# A helical minibinder on a bacterial mRNA interferase

The starting design was an 83-residue minibinder that laid its second and third helices across strands, loops and a short helical stretch of its target, a bacterial mRNA interferase. All structures and binding effects described here were computed, not measured.

Target sequence: MKEQFDIWLVNLNPARGTEPGKIRPSVIIQTNLLNQVGHPSTLICPITSQISEDENILRVKVDQKETGLDQDSEILVDQIRALDNRRFLEKLGKISKEKALELQEKLKALMDF

Starting binder sequence: SERRERAERIFEELLDELLEKAKNAETEEEFEEAGDIEAGEIFKHLQKMKEEFPDFDNKKYRKKIYKADAESQKLYKELLKRR

Co-folded model of the target and the binder:
């Protein structure tokens, strides 16, 4: 069962324009209200292992140990995508409450909420 | 074991199939559909291997998948050049 703030390996191929492609980790940002009723797509933010040097509104740092990822990584807050549910390949873990709150605040700021 | 060797051969065949279908795709739609199906089959097979073999090294097989994924990206760029 997919839940909000779970980390899943997903198929983002192919890469188009500036959008990240690849099979890569992503965090679910979709409300469990939709997840619980089997909505056919799921909103996510991709995760990258390319660590930025500066803190910024577009990135949330996530630790390997905390999340079950292979490396320390960052959530790409502005790369929100809806994915068909068949693109979800393997559950890797879940972000912490602290990082979920940070992500929520950055999503709100990104949308001027 | 023979069961493990068979499971590994099936895994390699699935990776080859992913790349062959990526290479032979004539449209972006064909490329995406084949990729979705084959990635799904690969991870389904990995889950079966994880359940069957107690010493299963998931990272080893994920690294192989990532290499095939990178090659698939190159094949996608070639598709775009052909139109």
């Amino acid at each position: 069962m997919k839940e909000q703030f779970d980390i899943w390996l997903v198929n983002l191929n192919p890469a188009r324009g500036t959008e990240p492609g690849k099979i890569r980790p992503s965090v679910i940002i979709q409300t469990n209200l939709l997840n619980q009723v089997g909505h056919p797509s799921t909103l996510i933010c991709p995760i990258t292992s390319q660590i930025s040097e500066d803190e910024n509104i577009l990135r949330v740092k996530v630790d390997q140990k905390e999340t079950g990822l292979d490396q320390d990584s960052e959530i790409l807050v502005d790369q929100i995508r809806a994915l068909d549910n068949r693109r979800f390949l393997e559950k890797l873990g879940k972000i912490s409450k602290e990082k979920a709150l940070e992500l929520q605040e950055k999503l709100k700021a990104l949308m001027d909420f | 074991s023979e069961r493990r060797e068979r499971a590994e051969r099936i895994f390699e065949e699935l990776l080859d199939e992913l790349l062959e279908k990526a290479k032979n795709a004539e449209t972006e739609e064909e490329f995406e559909e084949a990729g979705d199906i084959e990635a799904g089959e690969i991870f389904k097979h990995l889950q079966k291997m994880k359940e069957e073999f107690p010493d299963f090294d998931n990272k080893k097989y994920r690294k192989k998948i990532y290499k095939a994924d990178a090659e698939s990206q190159k094949l996608y760029k070639e598709l775009l050049k052909r139109r």

On binder helix 2, Glu28 and Glu32 paired with target Arg16, Glu33 and Asp36 with target Arg86, and Ala39 and Phe43 rested against target Leu89. On helix 3, Arg62 paired with target Asp70, Asp69 hydrogen-bonded to target Asn13, and Tyr76 lay against target Pro14. Every change below was made in the binder and compared with the best design so far, the current lead.

## Helix 3 near target Leu9 and Asp70

The first trial was Arg62Gly/Ile65Leu. Arg62 formed a salt bridge with target Asp70, and Ile65 grazed target Ile23. The variant showed greatly reduced predicted binding and could not be placed reliably on the target. Glycine removes the charge and tends to destabilize helices, but the two changes were not separated.

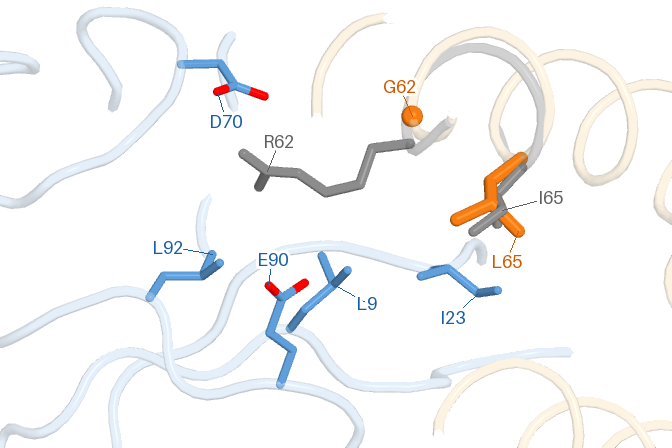
Arg62Gly/Ile65Leu overlaid on the earlier pose near target Ile23 and Asp70, with old side chains gray, new ones orange and target residues blue. In every panel, a dashed line is a polar contact in that particular model; the discussion ignores those that don't recur across predictions.

Tyr66Phe removed the hydroxyl from a ring lying against target Leu9. The variant and the current lead were predicted to bind about equally, and the lead stayed. Phenylalanine kept the contact, suggesting that the hydroxyl contributed little.

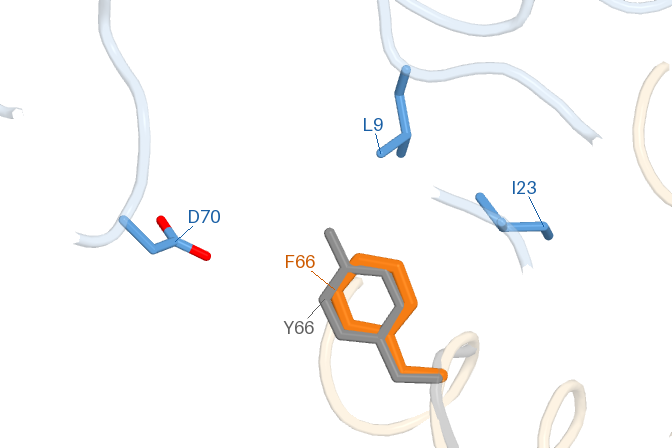
Tyr66Phe beside target Leu9, Ile23 and Asp70.

## Helix 2 from target Pro14 to Leu89

Phe31Trp/Glu32Ile altered two neighbors: Phe31 only brushed target Pro14, while Glu32 touched it and paired with target Arg16. The binder ended up with better predicted binding and became the current lead. Trp31 lay against target Asn13 and Pro14, and Ile32 kept the proline contact without the salt bridge; Asp36 stopped packing against target Arg87. Fuller nonpolar cover of the proline probably outweighed these losses, though neither change can be credited alone.

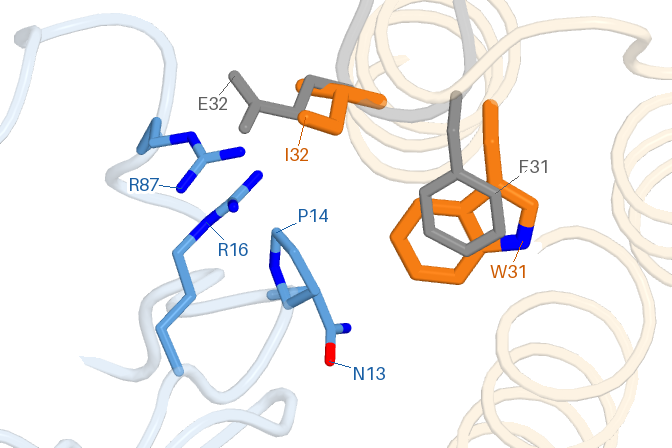
Phe31Trp/Glu32Ile with target Asn13, Pro14 and Arg16.

Phe43Met replaced a ring that touched target Leu9, Leu89 and Glu90. Predicted binding deteriorated. Methionine kept Leu89 and Glu90 but lost Leu9. Binder Arg62 settled against target Leu9 and Leu92, and Glu33 lost its salt bridge to target Arg86. A broad, rigid ring probably spans this leucine patch better than a flexible chain.

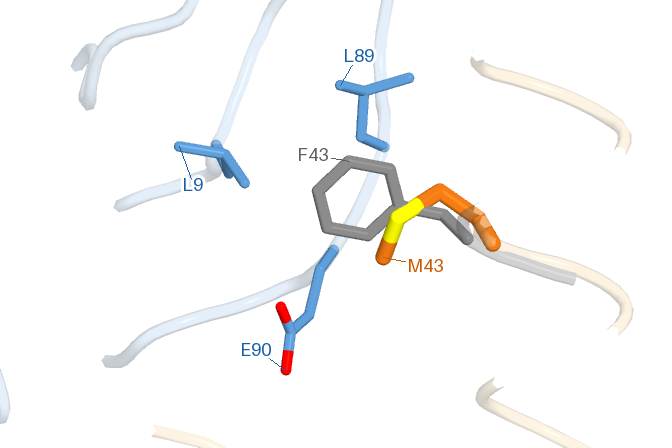
Phe43Met with target Leu9, Leu89 and Glu90.

## Charged residues on both helices

Asp69Ala shortened a residue that touched target Lys22 and Ile23 and hydrogen-bonded to target Asn13 and the Ile23 backbone. The variant showed much weaker predicted binding. Alanine kept only a nonpolar contact with Ile23. Binder Tyr66 and Gln73 found new contacts, but Asp36 lost target Asn11, Ala39 lost Leu89, and Gln73 left Lys22. The aspartate's hydrogen bonds probably held the surrounding interface in register.

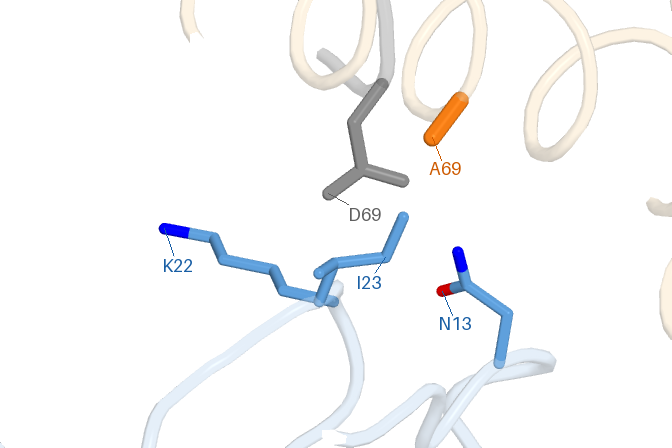
Asp69Ala with target Asn13, Lys22 and Ile23.

Next came Glu28Met/Glu33Arg/Arg62Ser/Tyr76Trp. Glu28 paired with target Arg16, Arg62 with target Asp70 and Glu90, and Tyr76 touched target Pro14; Glu33 paired with target Arg86. Against the current lead, the variant was predicted to bind far more weakly, and its position was uncertain. Lost ion pairs and a positive charge facing Arg86 are plausible causes, though none was isolated.

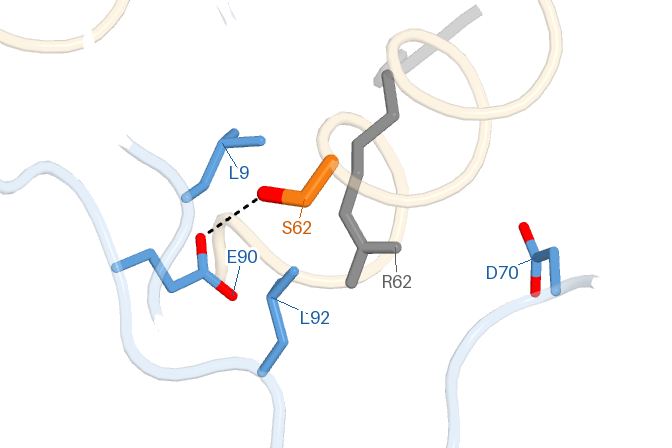
Arg62Ser with target Leu9, Asp70, Glu90 and Leu92.

Trp31Arg/Ile32Ser/Glu33Lys/Arg62Ala replaced the residues covering target Pro14, along with the partners of target Arg86, Asp70 and Glu90. The binder ended up far worse in predicted binding, with no dependable docking arrangement. Uncovering the proline, adding positive charge near the target's arginines and removing Arg62 could each have contributed.

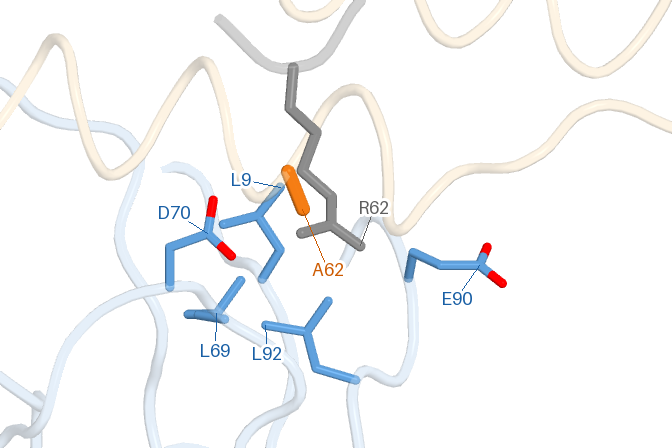
Arg62Ala with target Leu9, Leu69, Asp70 and Glu90.

## The middle of helix 2 and its neighbors

Ala39Asp put a carboxylate where a methyl group had touched target Leu89. Modelled binding deteriorated. Asp39 hydrogen-bonded to target Asn11 but gave up Leu89, and binder Asp69 lost contact with target Lys22. The hydrogen bond probably did not repay the cost of stripping water from a charge beside nonpolar residues.

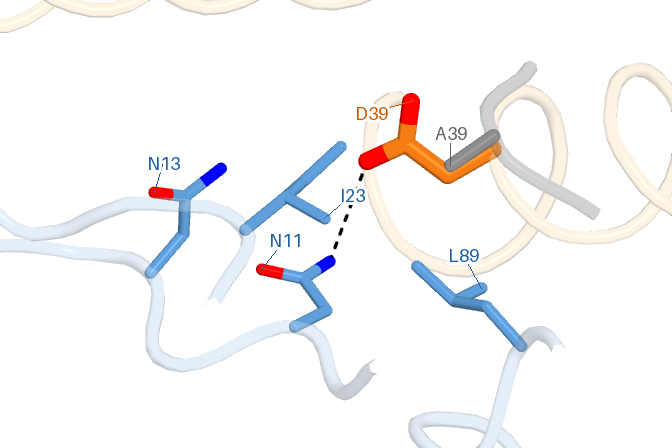
Ala39Asp with target Asn11, Ile23 and Leu89.

Asp36Tyr/Asp69Arg changed two aspartates. Asp36 hydrogen-bonded to target Asn11 and paired with Arg86 and Arg87, while Asp69 held target Asn13 and the Ile23 backbone. The variant showed sharply reduced predicted binding, and no trustworthy complex emerged. Arginine cannot accept hydrogen bonds as aspartate does and may be repelled by target Lys22, although the tyrosine could share the blame.

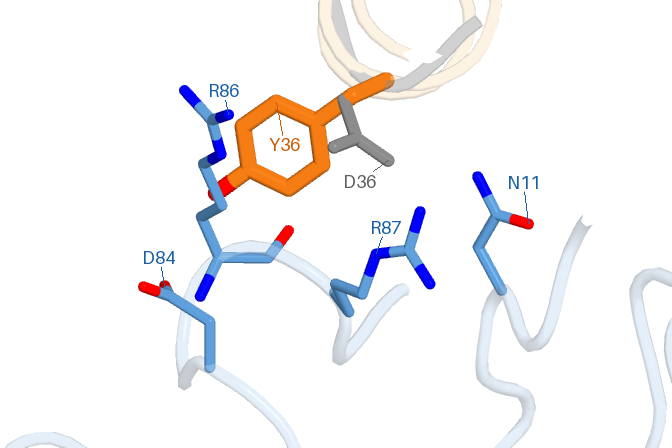
Asp36Tyr overlaid on the earlier pose near target Asn11, Arg86 and Arg87.

Ile32Gln/Phe43His made two nonpolar positions polar: Ile32, against target Pro14, and Phe43, against target Leu9, Leu89 and Glu90. Compared with the current lead, predicted binding was far weaker, and the placement was unresolved. Since the starting design had accommodated glutamate at 32, the smaller, more polar ring at 43 is the likelier cause, though it was not tested alone.

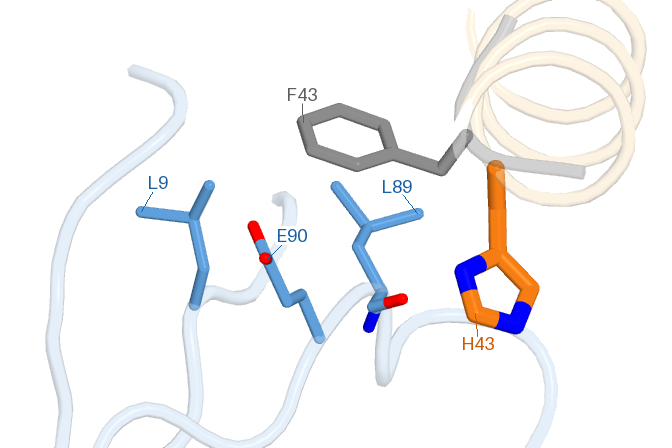
Phe43His overlaid on the earlier pose near target Leu9, Leu89 and Glu90.

Asp36Leu removed the carboxylate that engaged target Asn11, Arg86 and Arg87. The binder was predicted to bind about as well as before, and the current lead stayed. Leucine lost the polar bonds but rested against Arg87. Nonpolar contact with the arginine, together with a smaller cost of shedding water, may have made up the difference.

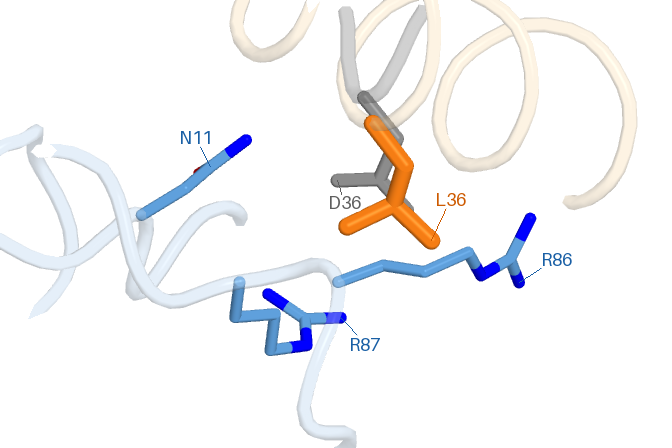
Asp36Leu with target Asn11, Arg86 and Arg87.

Asp36Tyr/Tyr66Trp enlarged both the partner of those same target residues and the ring against target Leu9. Predicted binding deteriorated greatly. Tyr36 lay against Arg86 and Arg87 and hydrogen-bonded to the latter, Trp66 touched Leu9 and Ile23, and binder Asp69 lost target Lys22. These contacts do not explain so large a drop; the added bulk may have strained the fit.

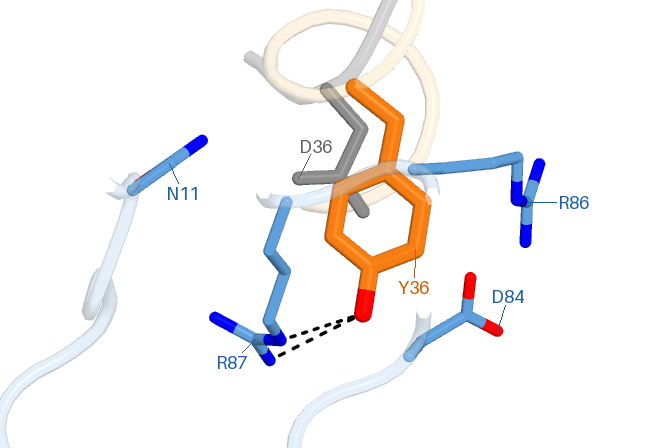
Asp36Tyr with target Asn11, Arg86 and Arg87.

## The target's Asn13 loop and the binder's periphery

Gln73Asn shortened a helix 3 side chain that leaned on target Lys22. The variant showed improved predicted binding and became the current lead. Asn73 traded that contact for a hydrogen bond to target Asn13, already a partner of binder Asp69. The shorter amide probably suited the distance and had less flexibility to lose.

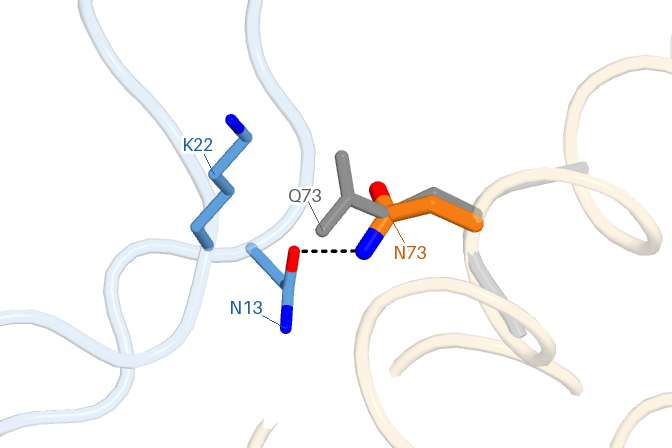
Gln73Asn with target Asn13 and Lys22.

Lys48Gln neutralized a helix 2 residue with no lasting target contact. The variant and the current lead were predicted to bind similarly, so the change was not kept. Glutamine also stayed clear of the target, consistent with a position outside the interface.

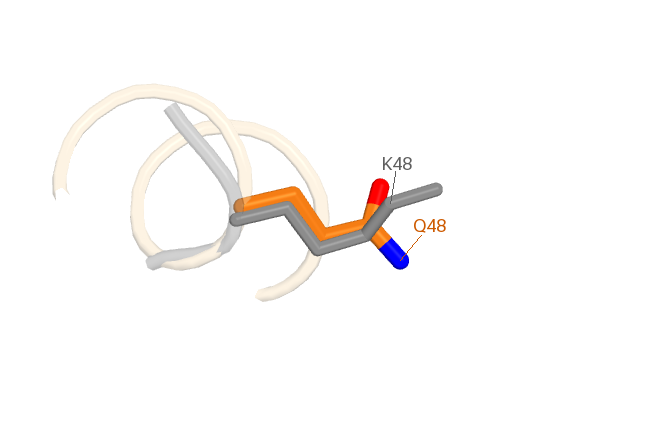
Lys48Gln, with no target residue close enough to draw.

Asp36Ala/Tyr76Val trimmed the residue engaging target Asn11, Arg86 and Arg87 and the ring against target Pro14. The binder ended up with much poorer predicted binding and no well-defined position. Alanine probably offered neither aspartate's bonds nor leucine's surface, while valine has little reach and suits helices poorly. Their separate effects remained unknown.

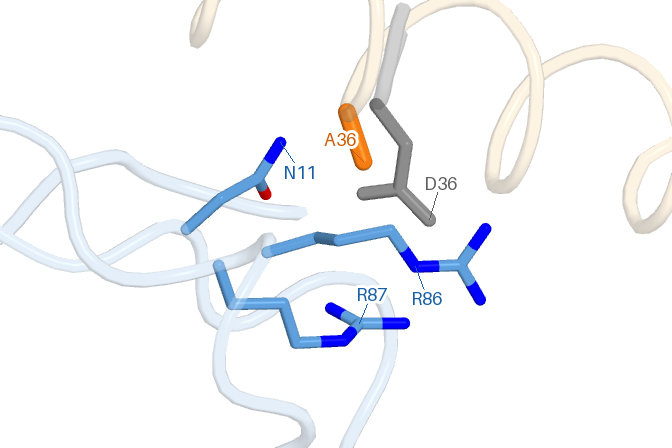
Asp36Ala with target Asn11, Arg86 and Arg87.

Ile10Glu changed a helix 1 residue that made no sustained contact with the target. Computed binding deteriorated. Glutamate made none either, so the interface offers no explanation; the charge may have disturbed the packing of the binder's own helices.

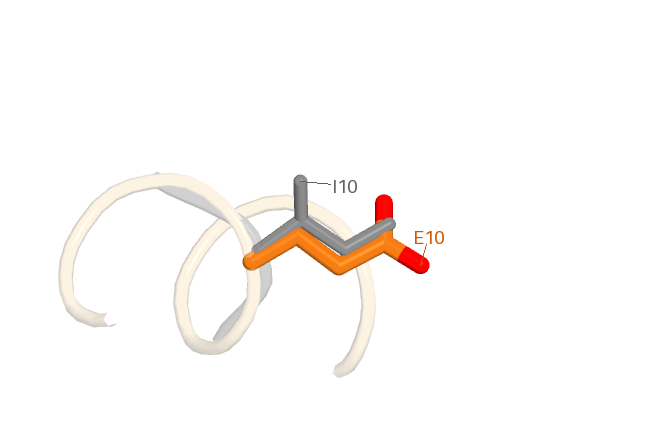
Ile10Glu, with no target residue close enough to draw.

## Around target Ile23 and Leu89

In Phe43Ser/Lys50Val/Lys59Pro/Asp69Glu, Phe43 had covered the target's leucine patch, Lys50 had paired with target Glu90, Lys59 had skimmed target Gln64 and Asp70, and Asp69 had bonded to target Asn13 and Ile23. The variant showed far weaker predicted binding and could not be docked with certainty. The lost ring and salt bridge, a proline in helix 3 and a longer acid at 69 were all possible causes.

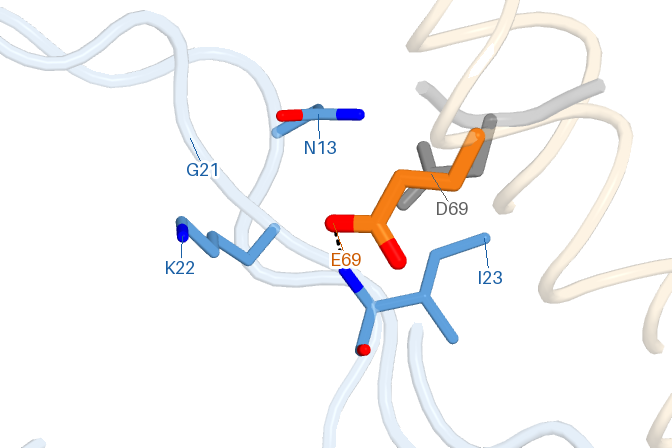
Asp69Glu with target Asn13, Gly21, Lys22 and Ile23.

Leu18Trp/Ala39Leu/Gln47Glu/Tyr66Phe spanned all three helices. Leu18 and Gln47 had no regular target contact, Ala39 touched target Leu89, and Tyr66 touched target Leu9. Against the current lead, the variant was predicted to bind more tightly, and it took over. Leu39 reached target Asn11, Ile23 and Leu89, Trp18 grazed Ile23, Phe66 kept Leu9, and Glu47 remained out of contact. Binder Lys59 replaced Arg62 as the partner of target Asp70. Better filling of space by Leu39 is a plausible reason, although no variant isolated it.

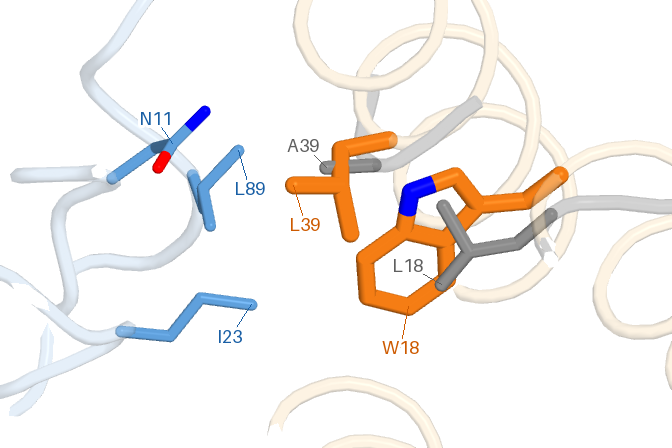
Ala39Leu and Leu18Trp with target Asn11, Ile23 and Leu89.

## The interface as a whole

The best design carried Leu18Trp/Phe31Trp/Glu32Ile/Ala39Leu/Gln47Glu/Tyr66Phe/Gln73Asn. It was predicted to bind far better than the starting design, with a confidently modelled interface.

Final binder sequence: SERRERAERIFEELLDEWLEKAKNAETEEEWIEAGDIELGEIFKHLEKMKEEFPDFDNKKYRKKIFKADAESNKLYKELLKRR

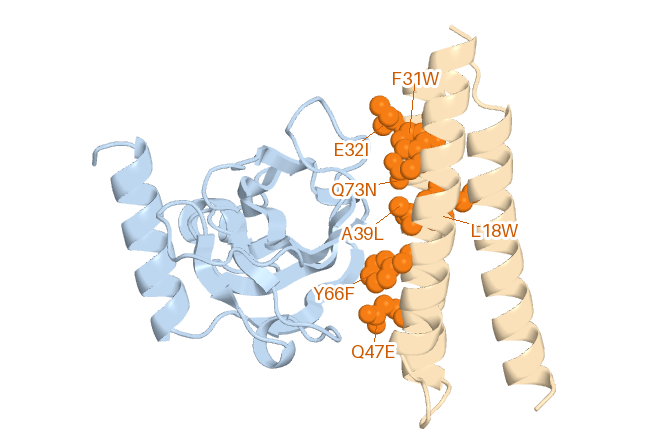
The final complex, with the target pale blue, the binder pale orange and side chains that differ from the start as orange spheres.

The predictions favored nonpolar cover for two parts of the target. Leu9, Ile23 and Leu89 suited phenylalanine at binder position 43, leucine at 39, and phenylalanine or tyrosine at 66. Pro14 suited tryptophan at 31 and isoleucine at 32, introduced together, alongside Tyr76.

Between these patches, the predictions favored short polar side chains: Asp69, bonded to target Asn13 and the Ile23 backbone, and Asn73, also bonded to Asn13. Position 36, facing target Arg86 and Arg87, accepted aspartate or leucine. Complementary charges completed the interface, with binder Glu28 at target Arg16, Lys59 at Asp70 and Arg62 at Glu90.

The clearest changes to avoid, by these predictions, were alanine at 69, methionine at 43, aspartate at 39 and glutamate at 10. Replacing Arg62, making position 33 positive, or putting tyrosine or alanine at 36 also accompanied large predicted losses, but these were tried only in combination with other changes.